# Reshaping a nanobody interface on an IclR family regulator

A helical glutamate stood beside a patch of alanine and isoleucine side chains on the target, an IclR family transcriptional regulator from Bacillaceae. Arginines and a lysine lay elsewhere in the site. The binder was a nanobody.

Target sequence: MLTHIGRKNPAYCTSSGKVMLAFHDGNLLEEVIQNGLQPFAKNTITNPDELRAAINKVKAQGYAVSTEELTEGTRSIAAPIRDYTGKVVSAINIVGPLQRLPDYKIPSMARILVDAAKEASERLGYDARFFR

Starting nanobody: QVQLQESGGGLVQPGGSLRLSCAASGSISRFIGMGWYRQTPGNQRELVATILSGFPPVYADSLKGRFTISRENAENTVYLQMNSLKPEDTAIYYCKYIQLSDDYDLYEYWGQGTQVTVSS

Predicted structure:
């Protein structure tokens, strides 16, 4: 996860990274903002308040989308995978050409990915009854 | 466009073993996930075991150690080895297959189910 921050795959530019920023415990989002938000593509989020808003949306909807934020013409969608403590430890993602991932496909893809990720998380010992 | 062929169910005595298989055919593309679910009368379908691309196999907690899921990549086939079977394992077992098409559509397919009955 942290290997994506500030390098080839900056966390704020990818759907998997945004999942980690949204759901990782601690102050990871603010650490990333403090290190600086470099532009990589036309849609890279470089304004801290815009990034916080984007991450809040990820928290609310339960999945992340990145649209031409690291690489022009590329879109990705990711869903969180949790361990037995309920902590997000990874993400399952799909990356592809923007032209093949238009807005209308995202809701159905998100549902399938989120459901699959939830099932994978259940075996890692995740159970909402045991987490506060 | 994708067809799932389940097989290997049947009647078995308690303590016995069965191996279920689920073969995906047709317009096969990028594998995302495959798994086994089961359903008893009057209950919702429940996860038995699943394999998600890039992750180790996942099992329902109550079944770990008795059941093993495996996948044959070249044949697009997933297996469920069921050992030490108990009467409570009696159910219809369904295969699920998730793939990403070449056109980047994410599809979820279900088999028609295979009956497993554990009784003397």
């Amino acid at each position: 996860m942290l290997t994506h921050i500030g390098r080839k795959n900056p966390a704020y530019c990818t759907s998997s990274g945004k999942v980690m920023l949204a759901f990782h415990d601690g102050n990871l989002l603010e650490e990333v903002i403090q290190n600086g938000l470099q532009p990589f593509a036309k849609n890279t989020i470089t304004n801290p308040d815009e990034l916080r808003a984007a991450i809040n949306k990820v928290k609310a909807q339960g999945y992340a989308v990145s649209t031409e934020e690291l690489t022009e013409g590329t879109r990705s969608i990711a869903a969180p995978i949790r361990d037995y403590t309920g902590k997000v430890v990874s993400a399952i993602n799909i990356v592809g050409p923007l032209q093949r991932l238009p807005d209308y496909k995202i809701p159905s893809m998100a549902r399938i990915l989120v459901d699959a990720a939830k099932e994978a998380s259940e075996r890692l010992g995740y159970d909402a009854r045991f987490f506060r | 466009q994708v067809q799932l062929q389940e097989s290997g169910g049947g009647l078995v005595q308690p303590g016995g073993s069965l191996r279920l298989s689920c073969a995906a055919s047709g317009s096969i593309s990028r594998f995302i996930g495959m798994g086994w679910y089961r359903q008893t009368p009057g209950n919702q379908r429940e996860l038995v075991a699943t394999i998600l691309s890039g992750f180790p196999p996942v099992y329902a907690d109550s079944l770990k150690g008795r059941f093993t899921i495996s996948r044959e990549n070249a044949e697009n086939t997933v297996y469920l080895q069921m050992n030490s079977l108990k009467p409570e394992d009696t159910a219809i077992y369904y295969c699920k297959y998730i793939q990403l098409s070449d056109d980047y559509d994410l599809y979820e397919y279900w088999g028609q189910g295979t009956q497993v009955t554990v009784s003397s």

All structures, and all judgments of whether binding rose, fell or held, were computed rather than measured. Residues are numbered sequentially along each chain, not by an antibody scheme.

Initially, the binder's Tyr37, Leu47 and Lys96 met that glutamate, Glu119. Its CDR2 loop covered target residues including Ile92, Ala116 and Arg123, while CDR3 reached Ile94, Pro97 and Lys105. Every mutation was made in the binder, on the best design so far, called the baseline.

## The CDR3 contacts and their CDR2 companions

The variant with glycine in place of Leu52, phenylalanine in place of Tyr104 and histidine in place of Asp105 was predicted to lose much of its affinity. It could not be placed reliably on the target. Leu52 had rested against the target's Ile92, Ala116 and Ala120, Tyr104 had lain around its Pro97, and Asp105 had paired with its Lys105. Lost packing and lost charge could both have contributed.

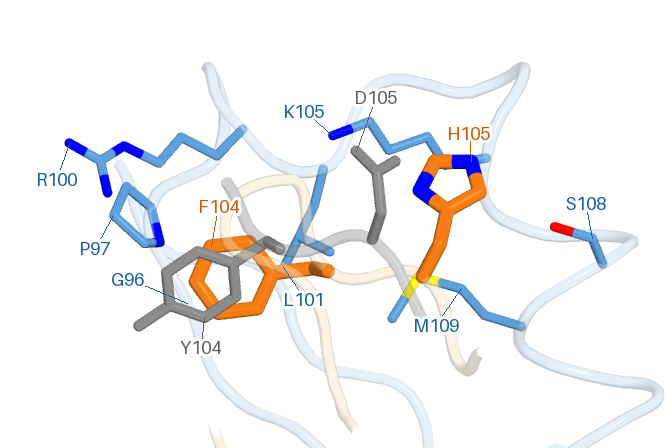
Phenylalanine in place of Tyr104 and histidine in place of Asp105, overlaid on the earlier pose near target Pro97 and Lys105, with old side chains gray, new ones orange and target residues blue. Each close-up shows one of several predicted models, with close polar atoms joined by dashes; the text follows the consensus of the predictions, so the two can differ.

The mutant with glutamate in place of Leu106 was expected to bind far less avidly, and gave no dependable pose. The leucine had nestled among the target's Ile94, Met109, Ile112 and Leu113, where a carboxylate would probably shed water without finding a partner.

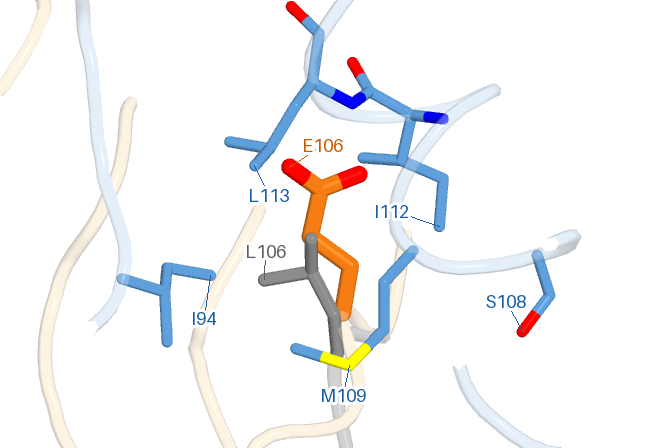
Glutamate in place of Leu106, overlaid on the earlier pose near target Ile94, Met109, Ile112 and Leu113.

Putting leucine in place of both Val58 and Tyr59, with glutamine in place of Tyr104, sharply decreased predicted affinity and left the pose uncertain. Val58 had touched the target's Ala120 and Arg123, and Tyr59 had made a backbone hydrogen bond with that arginine. Losing the ring at 104 may have hurt, but its effect was not isolated.

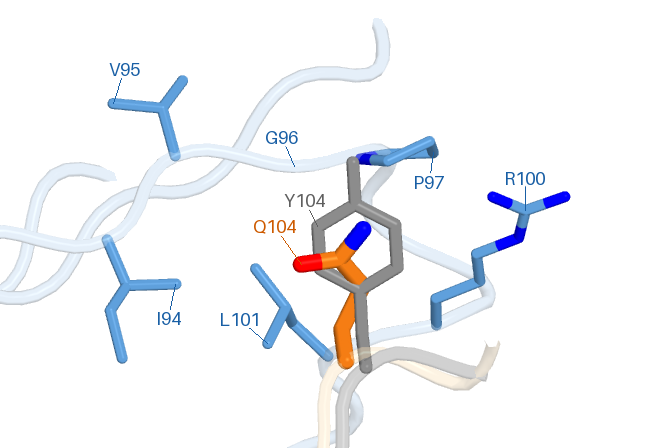
Glutamine in place of Tyr104, near target Gly96, Pro97, Arg100 and Leu101.

The effect of glutamate in place of Val58, aspartate in place of Tyr59 and phenylalanine in place of Leu106 was to weaken modelled binding greatly. No convincing complex formed. Acids near the target's Arg123 might seem attractive, but one replaced a nonpolar contact, and the new ring may have crowded the target's Ile94 and Met109.

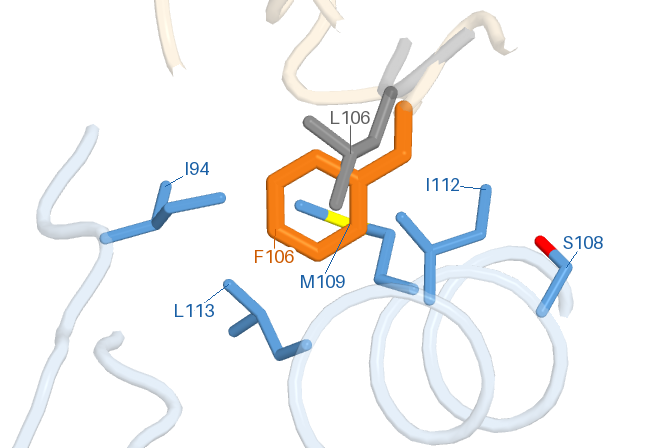
Phenylalanine in place of Leu106, overlaid on the earlier pose near target Ile94, Met109 and Ile112.

The variant with phenylalanine in place of Ile32, tryptophan in place of Tyr104 and glutamine in place of Glu108 gained predicted affinity and became the baseline. In CDR1, Ile32 had only grazed the target's Ile92, whereas Phe32 packed against Ile92, Ile94 and Leu113. Trp104 kept the tyrosine's partners, position 108 stayed peripheral, and the binder's Phe55 lost contact with target Ser90. Fuller hydrophobic coverage was a plausible cause, though no single mutation could be credited.

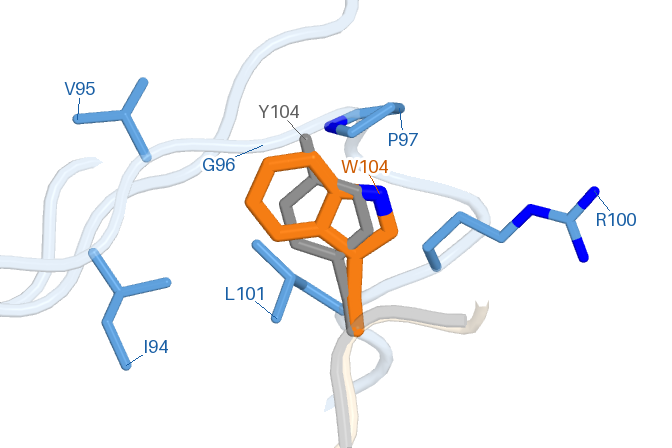
Tryptophan in place of Tyr104, near target Gly96, Pro97, Arg100 and Leu101.

## From target Glu119 to target Lys105

The mutant with tyrosine in place of Leu52 was expected to bind more avidly, and was carried forward. In the baseline, this CDR2 leucine had contacted only the target's Ala116. Tyrosine also reached Ile92 and Glu119 and hydrogen-bonded to the glutamate, apparently suiting a spot where nonpolar surface met a charge.

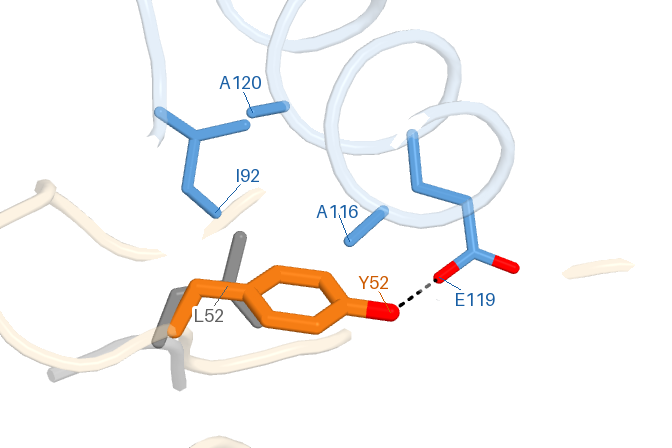
Tyrosine in place of Leu52, near target Ile92, Ala116 and Glu119.

Introducing valine in place of Phe55, glutamine in place of Asp103 and glycine in place of Trp104 greatly decreased computed affinity, leaving no trustworthy pose. Phe55 had covered the target's Ile81 and Ile92, Asp103 had formed salt bridges with its Arg100 and Lys105, and Trp104 had lain over its Gly96 and Pro97. Removing both rings and a charge probably stripped away too much support.

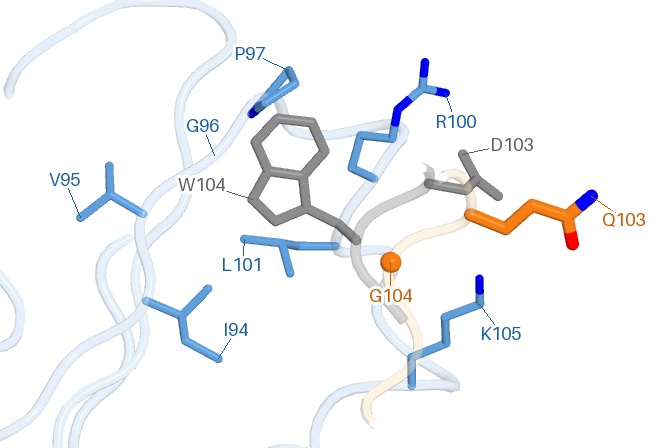
Glycine in place of Trp104 and glutamine in place of Asp103, near target Pro97, Arg100 and Lys105.

What tyrosine in place of Asp105 did to predicted binding was weaken it. The ring still leaned on the target's Lys105 but could not replace the salt bridge. The binder's Asp103 also lost its bridges to target Arg100 and Lys105, suggesting that the two CDR3 acids worked together against this basic patch.

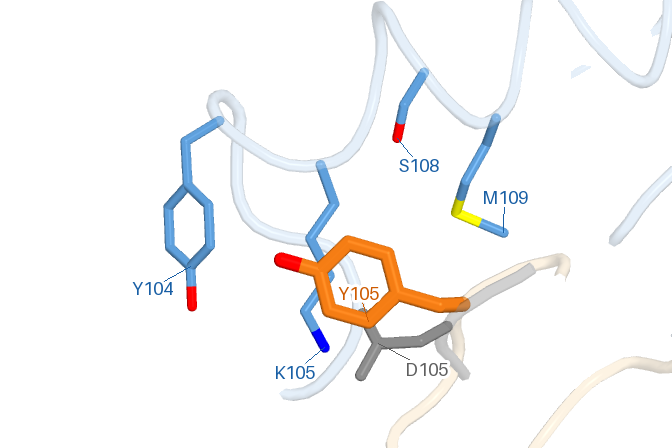
Tyrosine in place of Asp105, near the target's Tyr104, Lys105 and Met109.

The variant with tyrosine in place of Val58, leucine in place of Ile98 and isoleucine in place of Leu106 was predicted to lose affinity heavily, and its placement was unreliable. Val58 had fitted against the target's Glu119, Ala120 and Arg123, while both CDR3 residues had touched its Ile112. Added bulk or shifted branching may have spoiled the fit.

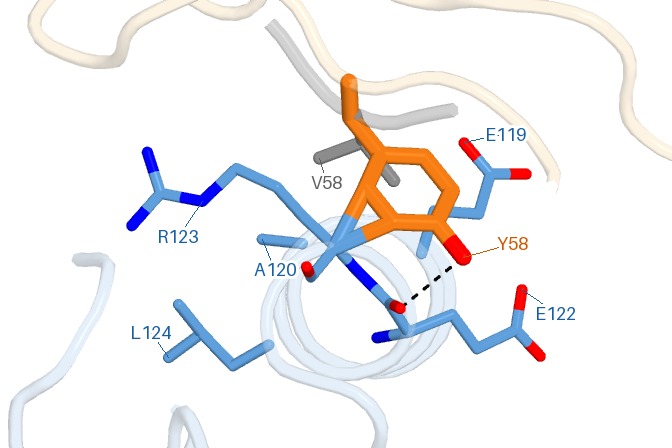
Tyrosine in place of Val58, near target Glu119, Ala120 and Arg123.

## Along CDR2

The mutant with phenylalanine in place of Tyr59 was expected to bind about as well as the baseline, which stayed unchanged. Neither residue held a steady target contact, so the hydroxyl seemed dispensable. The salt bridge from binder Lys96 to target Glu119 disappeared without evident net cost, while binder Leu47 gained contact with that glutamate.

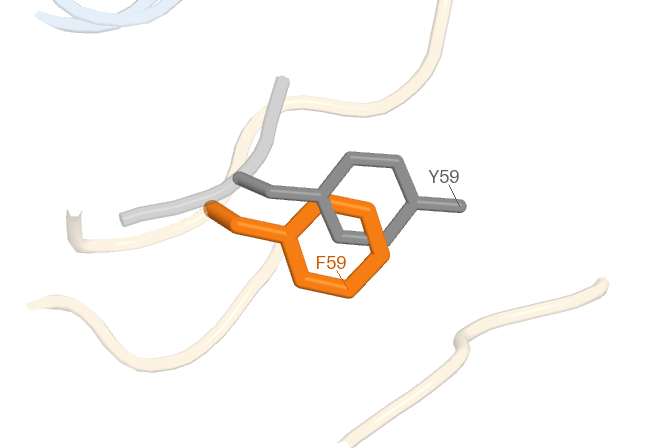
Phenylalanine in place of Tyr59, with no target residue close enough to be drawn.

Together, valine in place of Thr50, arginine in place of Phe55 and serine in place of Asp105 decreased predicted affinity. Position 50 remained marginal. Arg55 kept contact with the target's Ile81 and hydrogen-bonded to its Ser90, but gave up Ile92. Ser105 offered target Lys105 a hydrogen bond instead of a salt bridge, and the binder's Lys96 lost its bridge too. The new polar contacts apparently did not repay those losses.

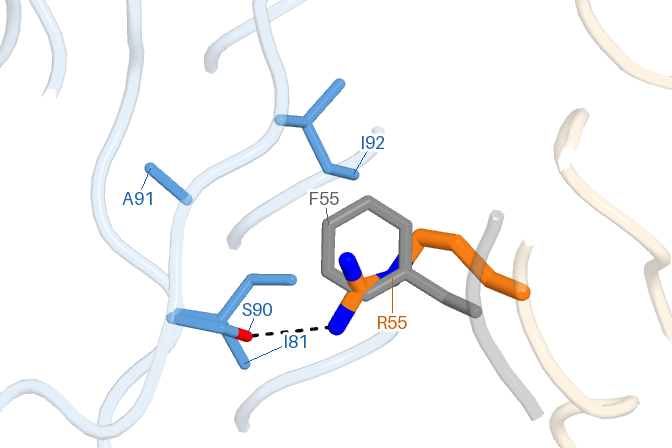
Arginine in place of Phe55, near target Ile81, Ser90 and Ile92.

Tryptophan in place of Pro57 left modelled binding essentially as it was, and was not kept. Both residues made a backbone hydrogen bond with the target's Arg123, and the large ring found no additional partner.

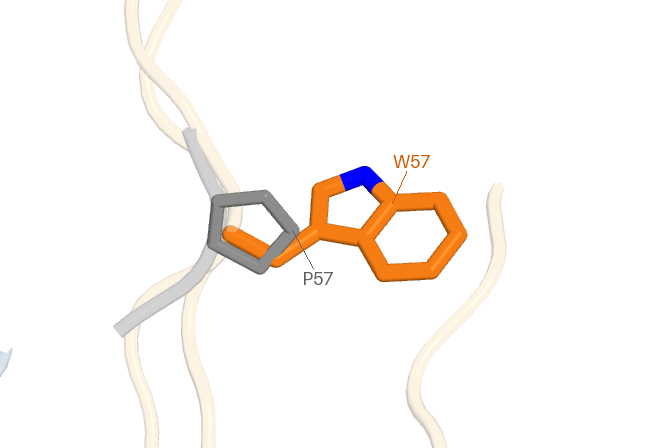
Tryptophan in place of Pro57, with no target residue close enough to be drawn.

## CDR2 against the Glu119 helix

The variant with tryptophan in place of Tyr52 was predicted to lose a great deal of affinity. Tryptophan lay against the target's Ala116, Glu119 and Ala120, but lost the Ile92 contact and the hydrogen bond to Glu119. Extra surface seemed a poor substitute for a well-placed hydroxyl.

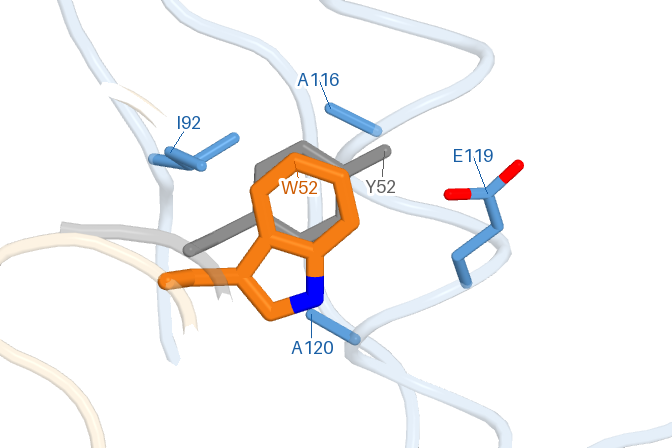
Tryptophan in place of Tyr52, near target Ile92, Ala116, Glu119 and Ala120.

The mutant with arginine in place of Tyr52 was expected to bind far less avidly, and no credible pose emerged. Arginine could in principle pair with the target's Glu119, but its flexible, charged side chain was probably ill suited to the Ile92 and Ala116 surface that tyrosine had covered.

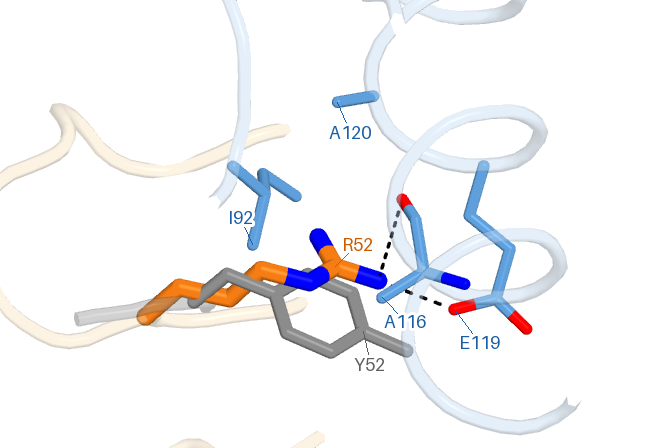
Arginine in place of Tyr52, near target Ile92, Ala116 and Glu119.

Within the binder, isoleucine in place of Val58 increased predicted affinity and joined the baseline. It touched the same target residues, Glu119, Ala120 and Arg123, so its extra carbon may simply have filled the space better. The binder's Leu47 gained contact with Glu119, but that had also happened in variants that did not improve.

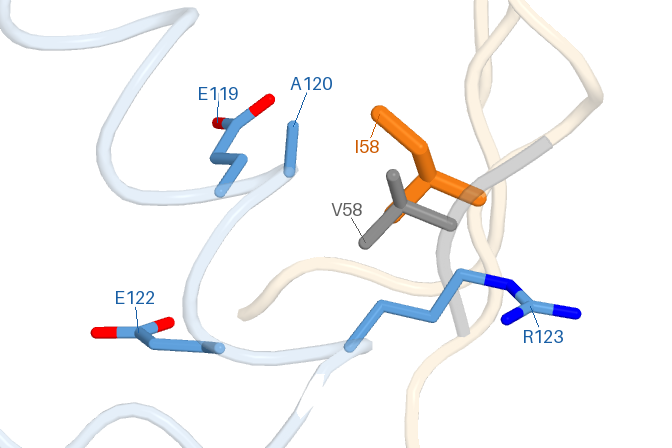
Isoleucine in place of Val58, near target Glu119, Ala120 and Arg123.

On this new baseline, the effect of tryptophan in place of Tyr52 was again to weaken computed binding greatly. This time the ring reached the target's Ile92 as well as Ala116, but the hydrogen bond to Glu119 was still missing. The binder's Leu47 and Pro57 also lost their target contacts.

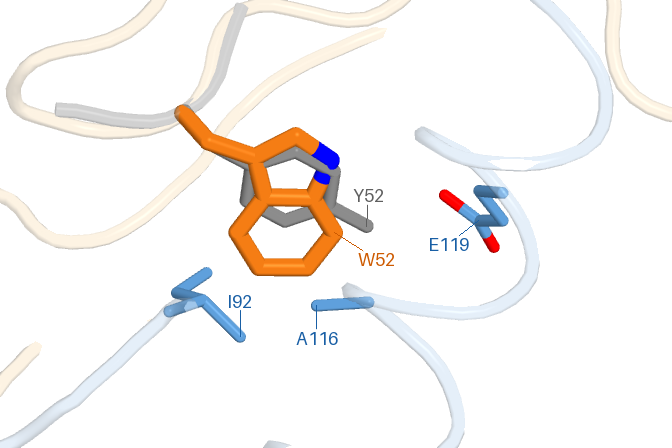
Tryptophan in place of Tyr52, near target Ile92, Ala116 and Glu119.

The variant with phenylalanine in place of Tyr52 suffered a large loss of predicted affinity. Its ring packed against the target's Ile92, Ala116 and Glu119 but could not donate the hydrogen bond, and binder Leu47 lost contact with the glutamate. Because only the hydroxyl had been removed, this was the clearest sign that its bond to Glu119 mattered.

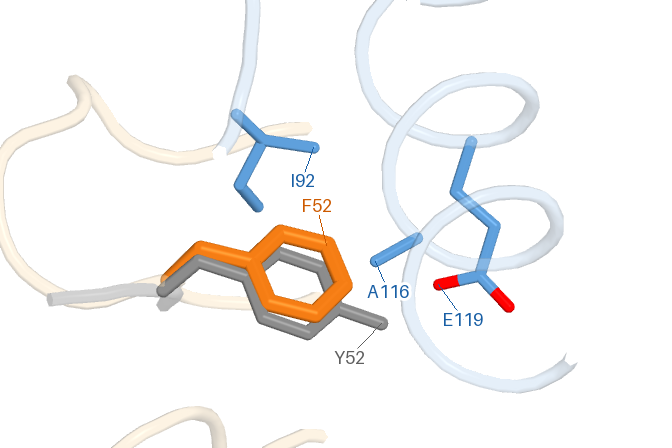
Phenylalanine in place of Tyr52, near target Ile92, Ala116 and Glu119.

## The whole interface

The best design carried Phe32, Tyr52, Ile58, Trp104 and Gln108. It was predicted to bind far better than the starting nanobody, with a confidently modelled interface.

Final nanobody: QVQLQESGGGLVQPGGSLRLSCAASGSISRFFGMGWYRQTPGNQRELVATIYSGFPPIYADSLKGRFTISRENAENTVYLQMNSLKPEDTAIYYCKYIQLSDDWDLYQYWGQGTQVTVSS

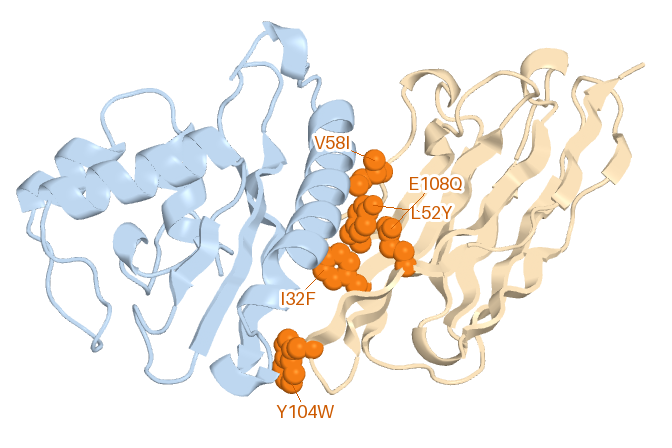
The final complex, with the target pale blue, the binder pale orange and side chains that differ from the start as orange spheres.

The predictions favored hydrophobic packing joined to specific polar contacts. Against the target's Glu119 helix, they preferred tyrosine at binder position 52, hydrogen-bonding to the glutamate alongside binder Tyr37, and isoleucine at 58. Across the nonpolar surface, the favored binder had rings at 32, 55 and 104 and leucine at 106, although those rings were tested only in combinations. Facing the target's Arg100 and Lys105, it kept aspartates at 103 and 105, with the more direct evidence for 105.

Binder positions 57 and 59 each tolerated a substitution without benefit. The predictions argued against tryptophan, phenylalanine or arginine at 52, an acid at 106, and removal of the acid at 105. Combinations that stripped away established packing side chains also fared poorly.